# Redesigning an antibody Fv against ribosomal protein uL29

The target was large ribosomal subunit protein uL29 from a Candidatus Woesearchaeota archaeon.

Target sequence: MKKHQIKQMNSEQVEKKLFELRKELLRLNSQRASGTNIENPGAVKSIRKDIARMLTLKNNSLREVINKQ

Starting Fv, numbered sequentially along each chain: VH: QVQLQETGGGLVQPGGSMKISCVTSGFTFSDSRMSWVRQSPGKGLEWVAEINSKDLDYTTYYAPSVKGRFTVSRDDSQNMVYLQMNNLRAEDTGIYYCAQRGPFLGNMDYWGQGTTVTVSS VL: DIVLTQTPLTLPVSPGQRATISCRASQSVNLFGINFLNWYQQKPGQPPKLLVHAASKLASGVPARFSGSGSGTDFTLTIHPVEPEDFATYYCQQSVKSRTTFGGGTKLEIK

This is the structural model for those sequences.
């Protein structure tokens, strides 16, 4: 996902997408299959990058609420 | 200056159809999530429909009371959002507002003045 | 959908006094440590105006006599002191879900 798309997501969309990405990351990390099921060796890196961007959005939004009283 | 203005309301018979519009200016409309909220005597505010930006594939959400009868759409080149209302009922009578919804926090900072839809025989 | 119940429906107060309006959600509106609960003021013939977002954060230009508090499912809007221009209808809104919902409203009336 692109950074611009993530910035436009609402709280529920972020929650659901994080759940999906963490579920997929768990599946890929627990996979012991041969290389035939690793069709995109960058998939783990891409998923971790998307998770990190969403956590940054969450943390920035929380900081905005706390700090702008 | 942010402005939202609804048009297209009026009188319509039960079972009829109507399309209302909202023209916007003063913000980046193509990046914004837009909602329709209605208000009827005795019922207060009711969120009706919402359409996401292009980057979120123009996905839509509807309140159960209007799902299957109403269609929200947008034209980013004209900075407009629309609500097509079909099979109208008396309980659809009210003032219809368009509002810009904040992305993550979801509050509605900017509202139009509203357009009145009256469903009566 | 999350149901928001506001109490009271009508609140008579005199100018200079404290008004307290309650909003109770059928489910928690807390997500990521943020309470997605907003308050609006509406005067006759006008659209709603945002007063409070994220339960307690005043919107720009809103006087300090307004305050929001609460968490999870129970929230309050407090006006102290009540001024003549504050007689209006007040609505809470949850924005934790894409399908946002509003409370039934509380009409603040002169006593």
């Amino acid at each position: 996902m692109k950074k611009h798309q993530i910035k436009q997501m609402n709280s529920e969309q972020v929650e659901k997408k994080l759940f999906e990405l963490r579920k997929e990351l768990l599946r890929l990390n627990s996979q012991r299959a041969s290389g035939t099921n690793i069709e995109n060796p960058g998939a783990v890196k891409s998923i971790r990058k998307d998770i990190a961007r969403m956590l940054t959005l969450k943390n920035n939004s929380l900081r905005e609420v706390i700090n702008k009283q | 200056q942010v402005q939202l203005q609804e048009t297209g309301g009026g009188l319509v018979q039960p079972g009829g159809s109507m399309k209302i519009s909202c023209v916007t200016s003063g913000f980046t409309f193509s990046d914004s999530r837009m909602s329709w909220v209605r208000q009827s005597p005795g019922k207060g505010l009711e969120w009706v429909a919402e359409i996401n930006s292009k980057d979120l594939d123009y996905t839509t959400y509807y309140a159960p009371s209007v799902k299957g009868r109403f269609t929200v759409s947008r034209d980013d080149s004209q900075n407009m959002v629309y609500l097509q209302m079909n099979n109208l009922r008396a309980e659809d009578t009210g003032i219809y507002y368009c509002a810009q919804r904040g992305p993550f926090l979801g509050n509605m900072d900017y509202w139009g003045q509203g357009t009145t839809v009256t469903v009566s025989s | 959908d999350i149901v928001l119940t506001q109490t009271p429906l009508t609140l008579p107060v005199s100018p200079g006094q404290r008004a307290t309006i309650s909003c109770r959600a059928s489910q928690s509106v807390n997500l990521f440590g943020i309470n997605f609960l907003n308050w609006y003021q509406q005067k006759p013939g006008q659209p709603p105006k945002l007063l409070v977002h994220a339960a307690s954060k005043l919107a720009s230009g809103v006087p300090a006599r307004f305050s929001g508090s609460g968490s999870g499912t129970d929230f309050t809007l407090t006006i102290h002191p009540v001024e003549p221009e504050d007689f209006a209808t007040y609505y809470c809104q949850q924005s934790v879900k894409s399908r946002t919902t509003f409370g039934g409203g509380t009409k603040l009336e002169i006593k």

All structures and binding effects were computed, not measured.

## 1. Heavy-chain N52Q, D55E and L105V

In CDR-H2, N52 grazed target Q13, while D55 hydrogen-bonded to target H4, Q5 and Q8. L105, in CDR-H3, rested on target V65. This mutant was predicted to bind about as tightly as the starting design, which remained the incumbent.

Q52 and heavy-chain Y61 formed hydrogen bonds to target Q13, E55 lost the aspartate's bonds, and V105 still met target V65. Gains and losses may have cancelled.

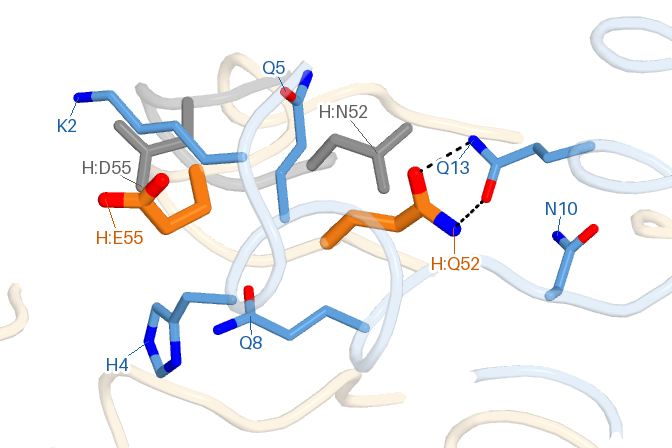
Heavy-chain D55E and N52Q near target H4, Q5, Q8 and Q13, with old side chains gray, new ones orange and target residues blue. Each close-up shows one of several predicted models, with close polar atoms joined by dashes; some don't hold up in repeat predictions, and the text doesn't count them.

## 2. Heavy-chain N52L and P103N, light-chain K97R

N52 skimmed target Q13, P103 in CDR-H3 lay against target Q8, and K97 in CDR-L3 touched target E12. After these swaps, predicted affinity was about the same, and the incumbent stayed.

R97 formed salt bridges with target E12 and E15, N103 still met target Q8, and L52 made little contact. Heavy-chain D31 lost its bond to target H4, perhaps offsetting the new charge pairs.

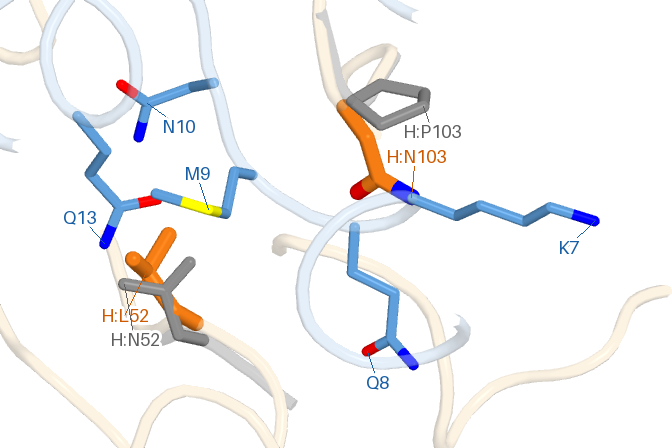
Heavy-chain P103N and N52L near target Q8, N10 and Q13.

## 3. Light-chain F32W

F32, in CDR-L1, nestled against target V14, E15, L18 and K58. The computed verdict was a setback, and the swap was dropped.

W32 hydrogen-bonded to target E15 and reached S11 and L62, but left L18. Heavy-chain F104 also lost target S11 and V14. The larger ring probably disturbed the hydrophobic packing.

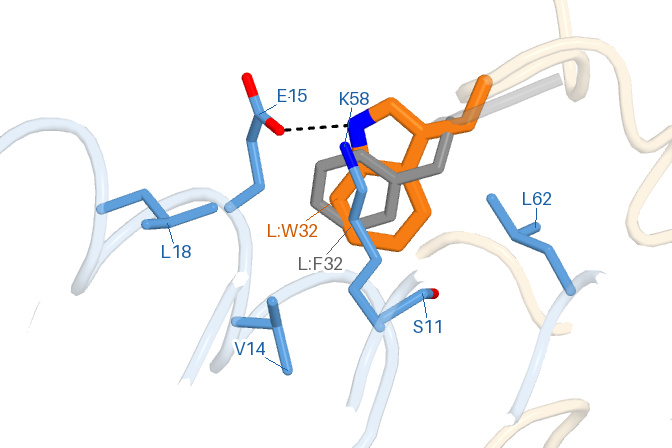
Light-chain F32W among target S11, V14, E15, L18, K58 and L62.

## 4. Heavy-chain D55A and P103N, light-chain K97R

D55 bonded to target H4, Q5 and Q8, P103 touched target Q8, and K97 touched target E12. Our calculations indicated that these swaps favored complex formation, and the mutant became the incumbent.

A55 retained only packing and a backbone hydrogen bond with target Q5. N103 stayed on target Q8, R97 paired with target E12 and E15, and heavy-chain D31 switched from target H4 to Q8. Mutant 2 shared two of these swaps without benefit, hinting that D55A mattered, though it was never tested alone. Shedding water from a carboxylate can cost more than its hydrogen bonds repay.

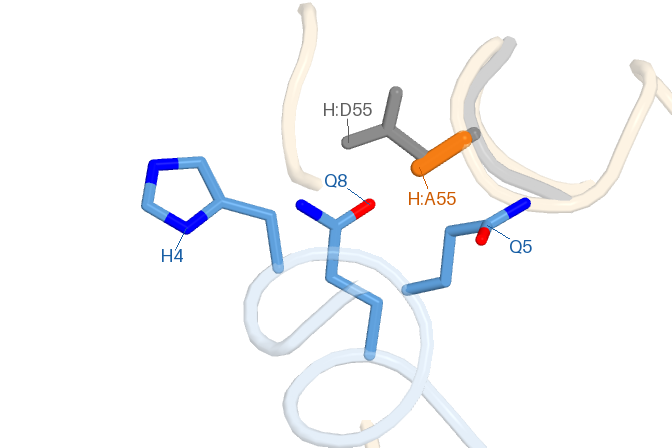
Heavy-chain D55A beside target H4, Q5 and Q8.

## 5. Heavy-chain N52L

N52 only brushed target Q13. Per the model, leucine probably left recognition intact, and the incumbent stood.

L52 barely reached target N10 and Q13, apparently burying too little surface to matter.

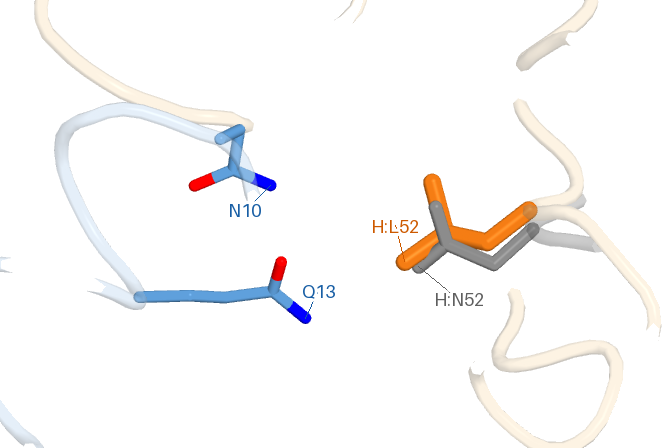
Heavy-chain N52L near target N10 and Q13.

## 6. Heavy-chain A55N

A55 held target Q5 through packing and a backbone hydrogen bond. Carrying asparagine, the binder was predicted to bind like the incumbent, so alanine stayed.

N55 kept those contacts and added a hydrogen bond to target Q8. Both uncharged residues served equally, consistent with charge having been the aspartate's drawback.

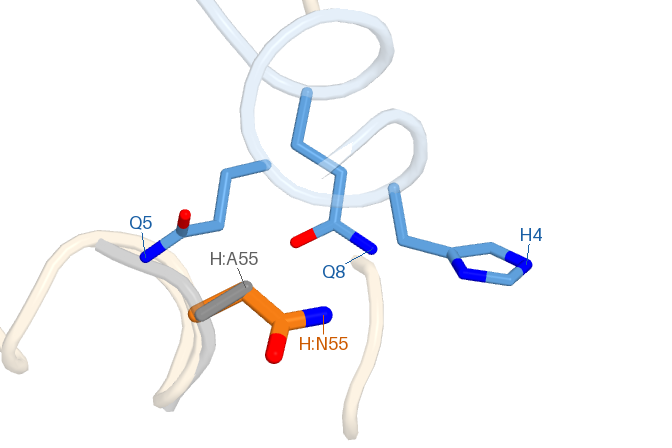
Heavy-chain A55N beside target H4, Q5 and Q8.

## 7. Light-chain F32I

F32 now covered target S11, V14, E15, L18 and K58. This mutant was predicted to bind less tightly than the incumbent and was discarded.

I32 gained a backbone hydrogen bond to target K58 but stopped packing against it, S11 and L18. Across the interface, heavy-chain A55 lost target Q5. A shorter, branched side chain probably could not cover the same surface as the flat ring.

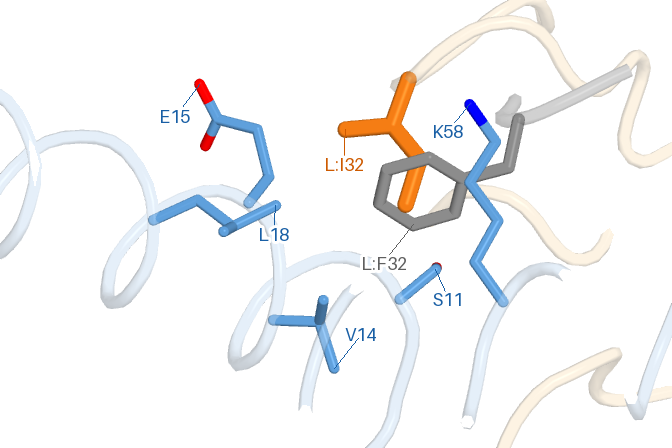
Light-chain F32I among target S11, V14, E15, L18 and K58.

## 8. Heavy-chain L56Y

L56, in CDR-H2, leaned on target Q8 and M9. After the swap, predicted affinity was far lower, and leucine was retained.

Y56 touched more of the target, adding Q5 and Q13 and bonding to the Q5 backbone. However, neighboring heavy-chain A55 lost its own hold on target Q5, suggesting that the bulky ring displaced the loop.

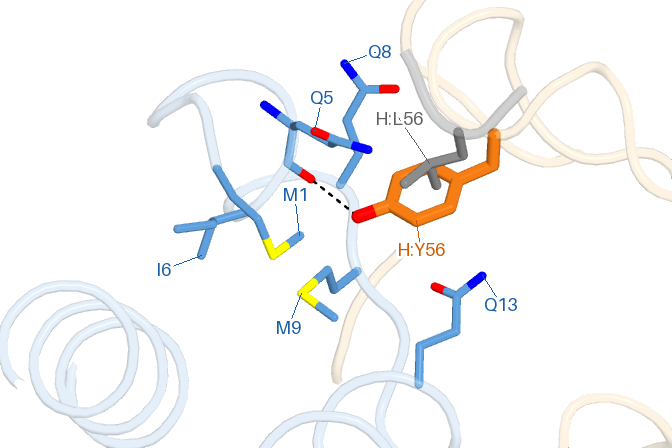
Heavy-chain L56Y near target Q5, Q8, M9 and Q13.

## 9. Heavy-chain R33Q

R33, in CDR-H1, pressed against target N10. The computed result was an improvement, making this mutant the incumbent.

Q33 itself scarcely touched target Q8. However, heavy-chain N52 and Y61 gained hydrogen bonds to target Q13, and heavy-chain N103 gained one to the backbone of target K7. Removing a long, charged side chain with no acidic partner on the target may have let these neighbors settle.

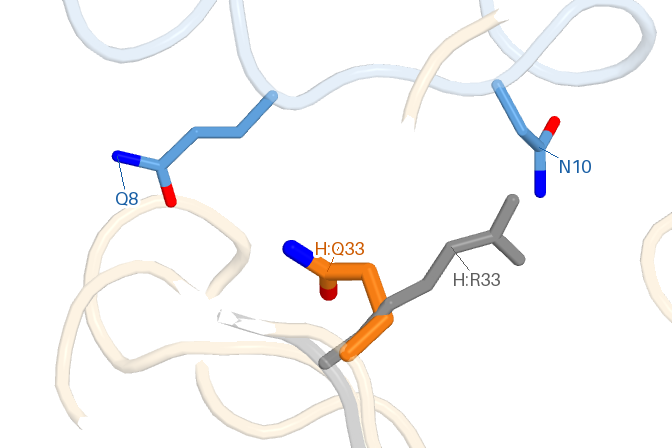
Heavy-chain R33Q near target Q8 and N10.

## 10. Light-chain R97K

R97 formed salt bridges with target E12 and E15. Our calculations indicated that returning to lysine was neutral toward complex formation, and arginine stayed.

K97 kept the bridge to target E12 but not E15. The second bridge apparently added little.

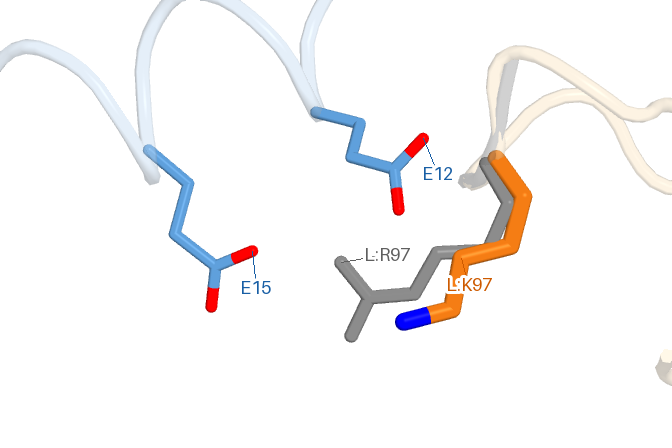
Light-chain R97K beside target E12 and E15.

## 11. Heavy-chain N52T and S53W, light-chain F32Y

N52 and S53 hydrogen-bonded to target Q13 and Q8, respectively, while F32 covered the target patch around V14 and L18. Per the model, these swaps probably impaired recognition severely, and none was kept.

T52 and W53 lost those hydrogen bonds, with W53 lying across target Q5, Q8 and M9. Y32 bonded to target E15 but left V14 and L18. Crowding in CDR-H2 and poorer hydrophobic packing were both plausible causes, and could not be separated.

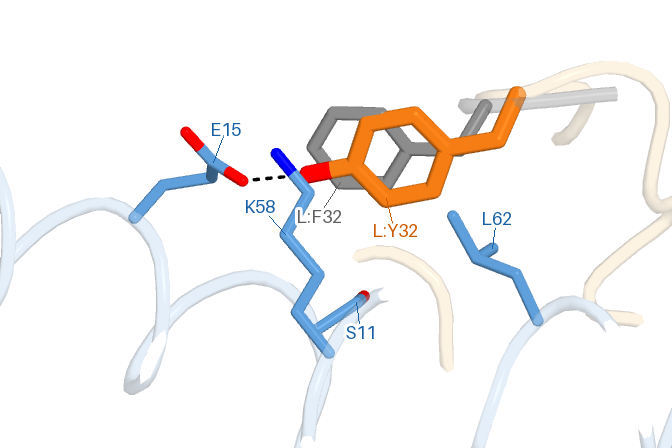
Light-chain F32Y near target S11, E15, K58 and L62, with the old binder laid onto the new pose.

## 12. Light-chain R99K

R99, in CDR-L3, made only glancing contact with target E12. Carrying lysine, the binder was expected to bind like the incumbent, which was retained.

K99 was just as peripheral and kept the charge, which likely explained the tolerance.

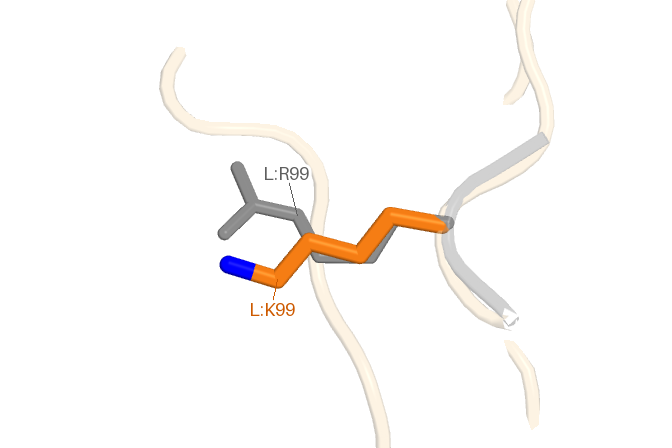
Light-chain R99K, with no target residue close enough to be drawn.

## 13. Light-chain K57V

K57, in CDR-L2, lay against target K68 and hydrogen-bonded to its backbone. This mutant was predicted to bind more tightly and took over as the incumbent.

V57 gave up the bond but still touched target K68, while light-chain S56 gained a hydrogen bond to target Q69. Valine probably relieved repulsion between the two lysines while offering a nonpolar surface to the target lysine's hydrocarbon stem.

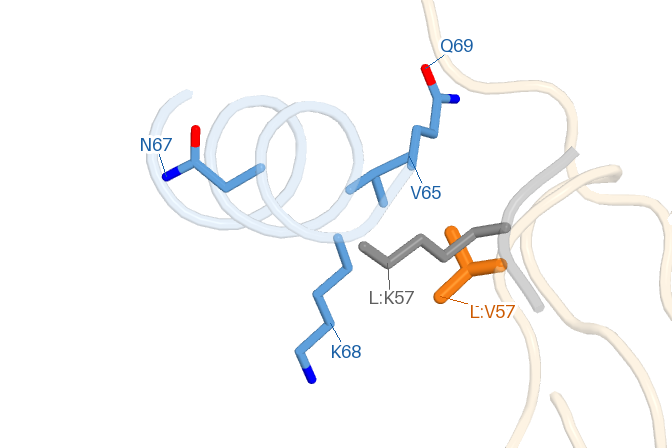
Light-chain K57V near target V65, K68 and Q69.

## 14. Heavy-chain S53A and L56Y, light-chain S95Q

S53 bonded to target Q8, L56 rested on target Q8 and M9, and S95 in CDR-L3 grazed target S11. After these swaps, predicted affinity was far lower, and the incumbent stayed.

The complex could not be modelled reliably, so the new contacts were unknown. L56Y was a likely contributor given mutant 8, but the other swaps were never tested alone.

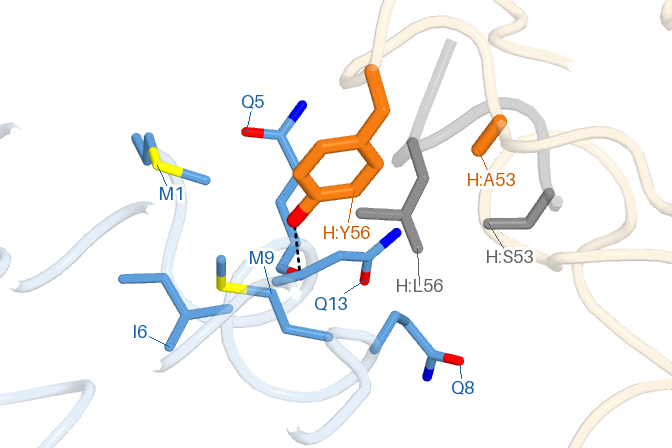
Heavy-chain L56Y and S53A near target Q5, Q8, M9 and Q13.

## 15. Heavy-chain D31N

D31, in CDR-H1, hydrogen-bonded to target Q8. In the calculations, this was a neutral change, and it was not carried forward.

N31 preserved the bond and added packing against target Q8, suggesting that this contact did not need a charge.

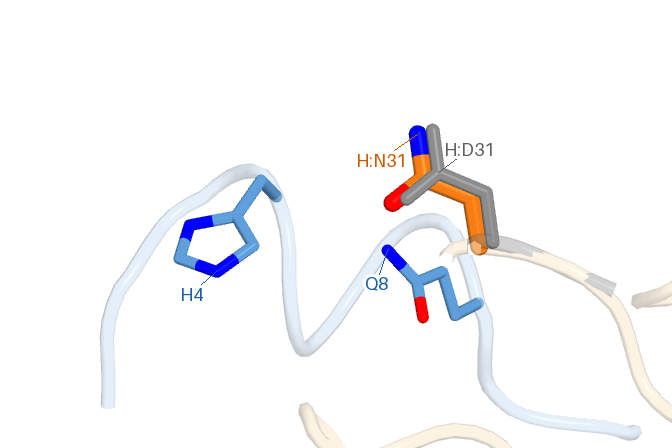
Heavy-chain D31N near target H4 and Q8.

## The final design and what the target wants

Mutant 13 was the best overall, carrying heavy-chain R33Q, D55A and P103N with light-chain K57V and K97R. It was predicted to bind far better than the starting Fv, with a confidently modelled interface.

Final sequence: VH: QVQLQETGGGLVQPGGSMKISCVTSGFTFSDSQMSWVRQSPGKGLEWVAEINSKALDYTTYYAPSVKGRFTVSRDDSQNMVYLQMNNLRAEDTGIYYCAQRGNFLGNMDYWGQGTTVTVSS VL: DIVLTQTPLTLPVSPGQRATISCRASQSVNLFGINFLNWYQQKPGQPPKLLVHAASVLASGVPARFSGSGSGTDFTLTIHPVEPEDFATYYCQQSVRSRTTFGGGTKLEIK

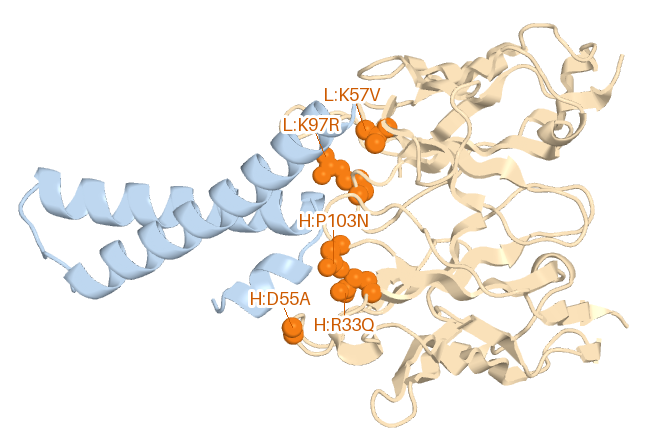
The final complex, with the target pale blue, the binder pale orange and side chains that differ from the start as orange spheres.

The predictions favored phenylalanine at light-chain 32, on the target helical face bearing V14, L18 and K58. Every replacement lost target L18 and fared worse, although tyrosine was tried only in combination. Heavy-chain F104 and L105 and light-chain L31 and I34 extended the nonpolar packing, and heavy-chain 56 suited leucine against target Q8 and M9.

Polar groups surrounded this packing. Heavy-chain D31 and S53 bonded to target Q8, heavy-chain N52 and Y61 to target Q13, and light-chain S98 to target N10 and E12. Either arginine or lysine at light-chain 97 complemented target E12.

Elsewhere, the predictions favored uncharged residues: glutamine at heavy-chain 33, valine at light-chain 57 and, less certainly, alanine or asparagine at heavy-chain 55. They argued against a positive charge beside target K68, bulky aromatics at heavy-chain 56 and possibly 53, and extra hydrogen bonds gained at the expense of existing packing.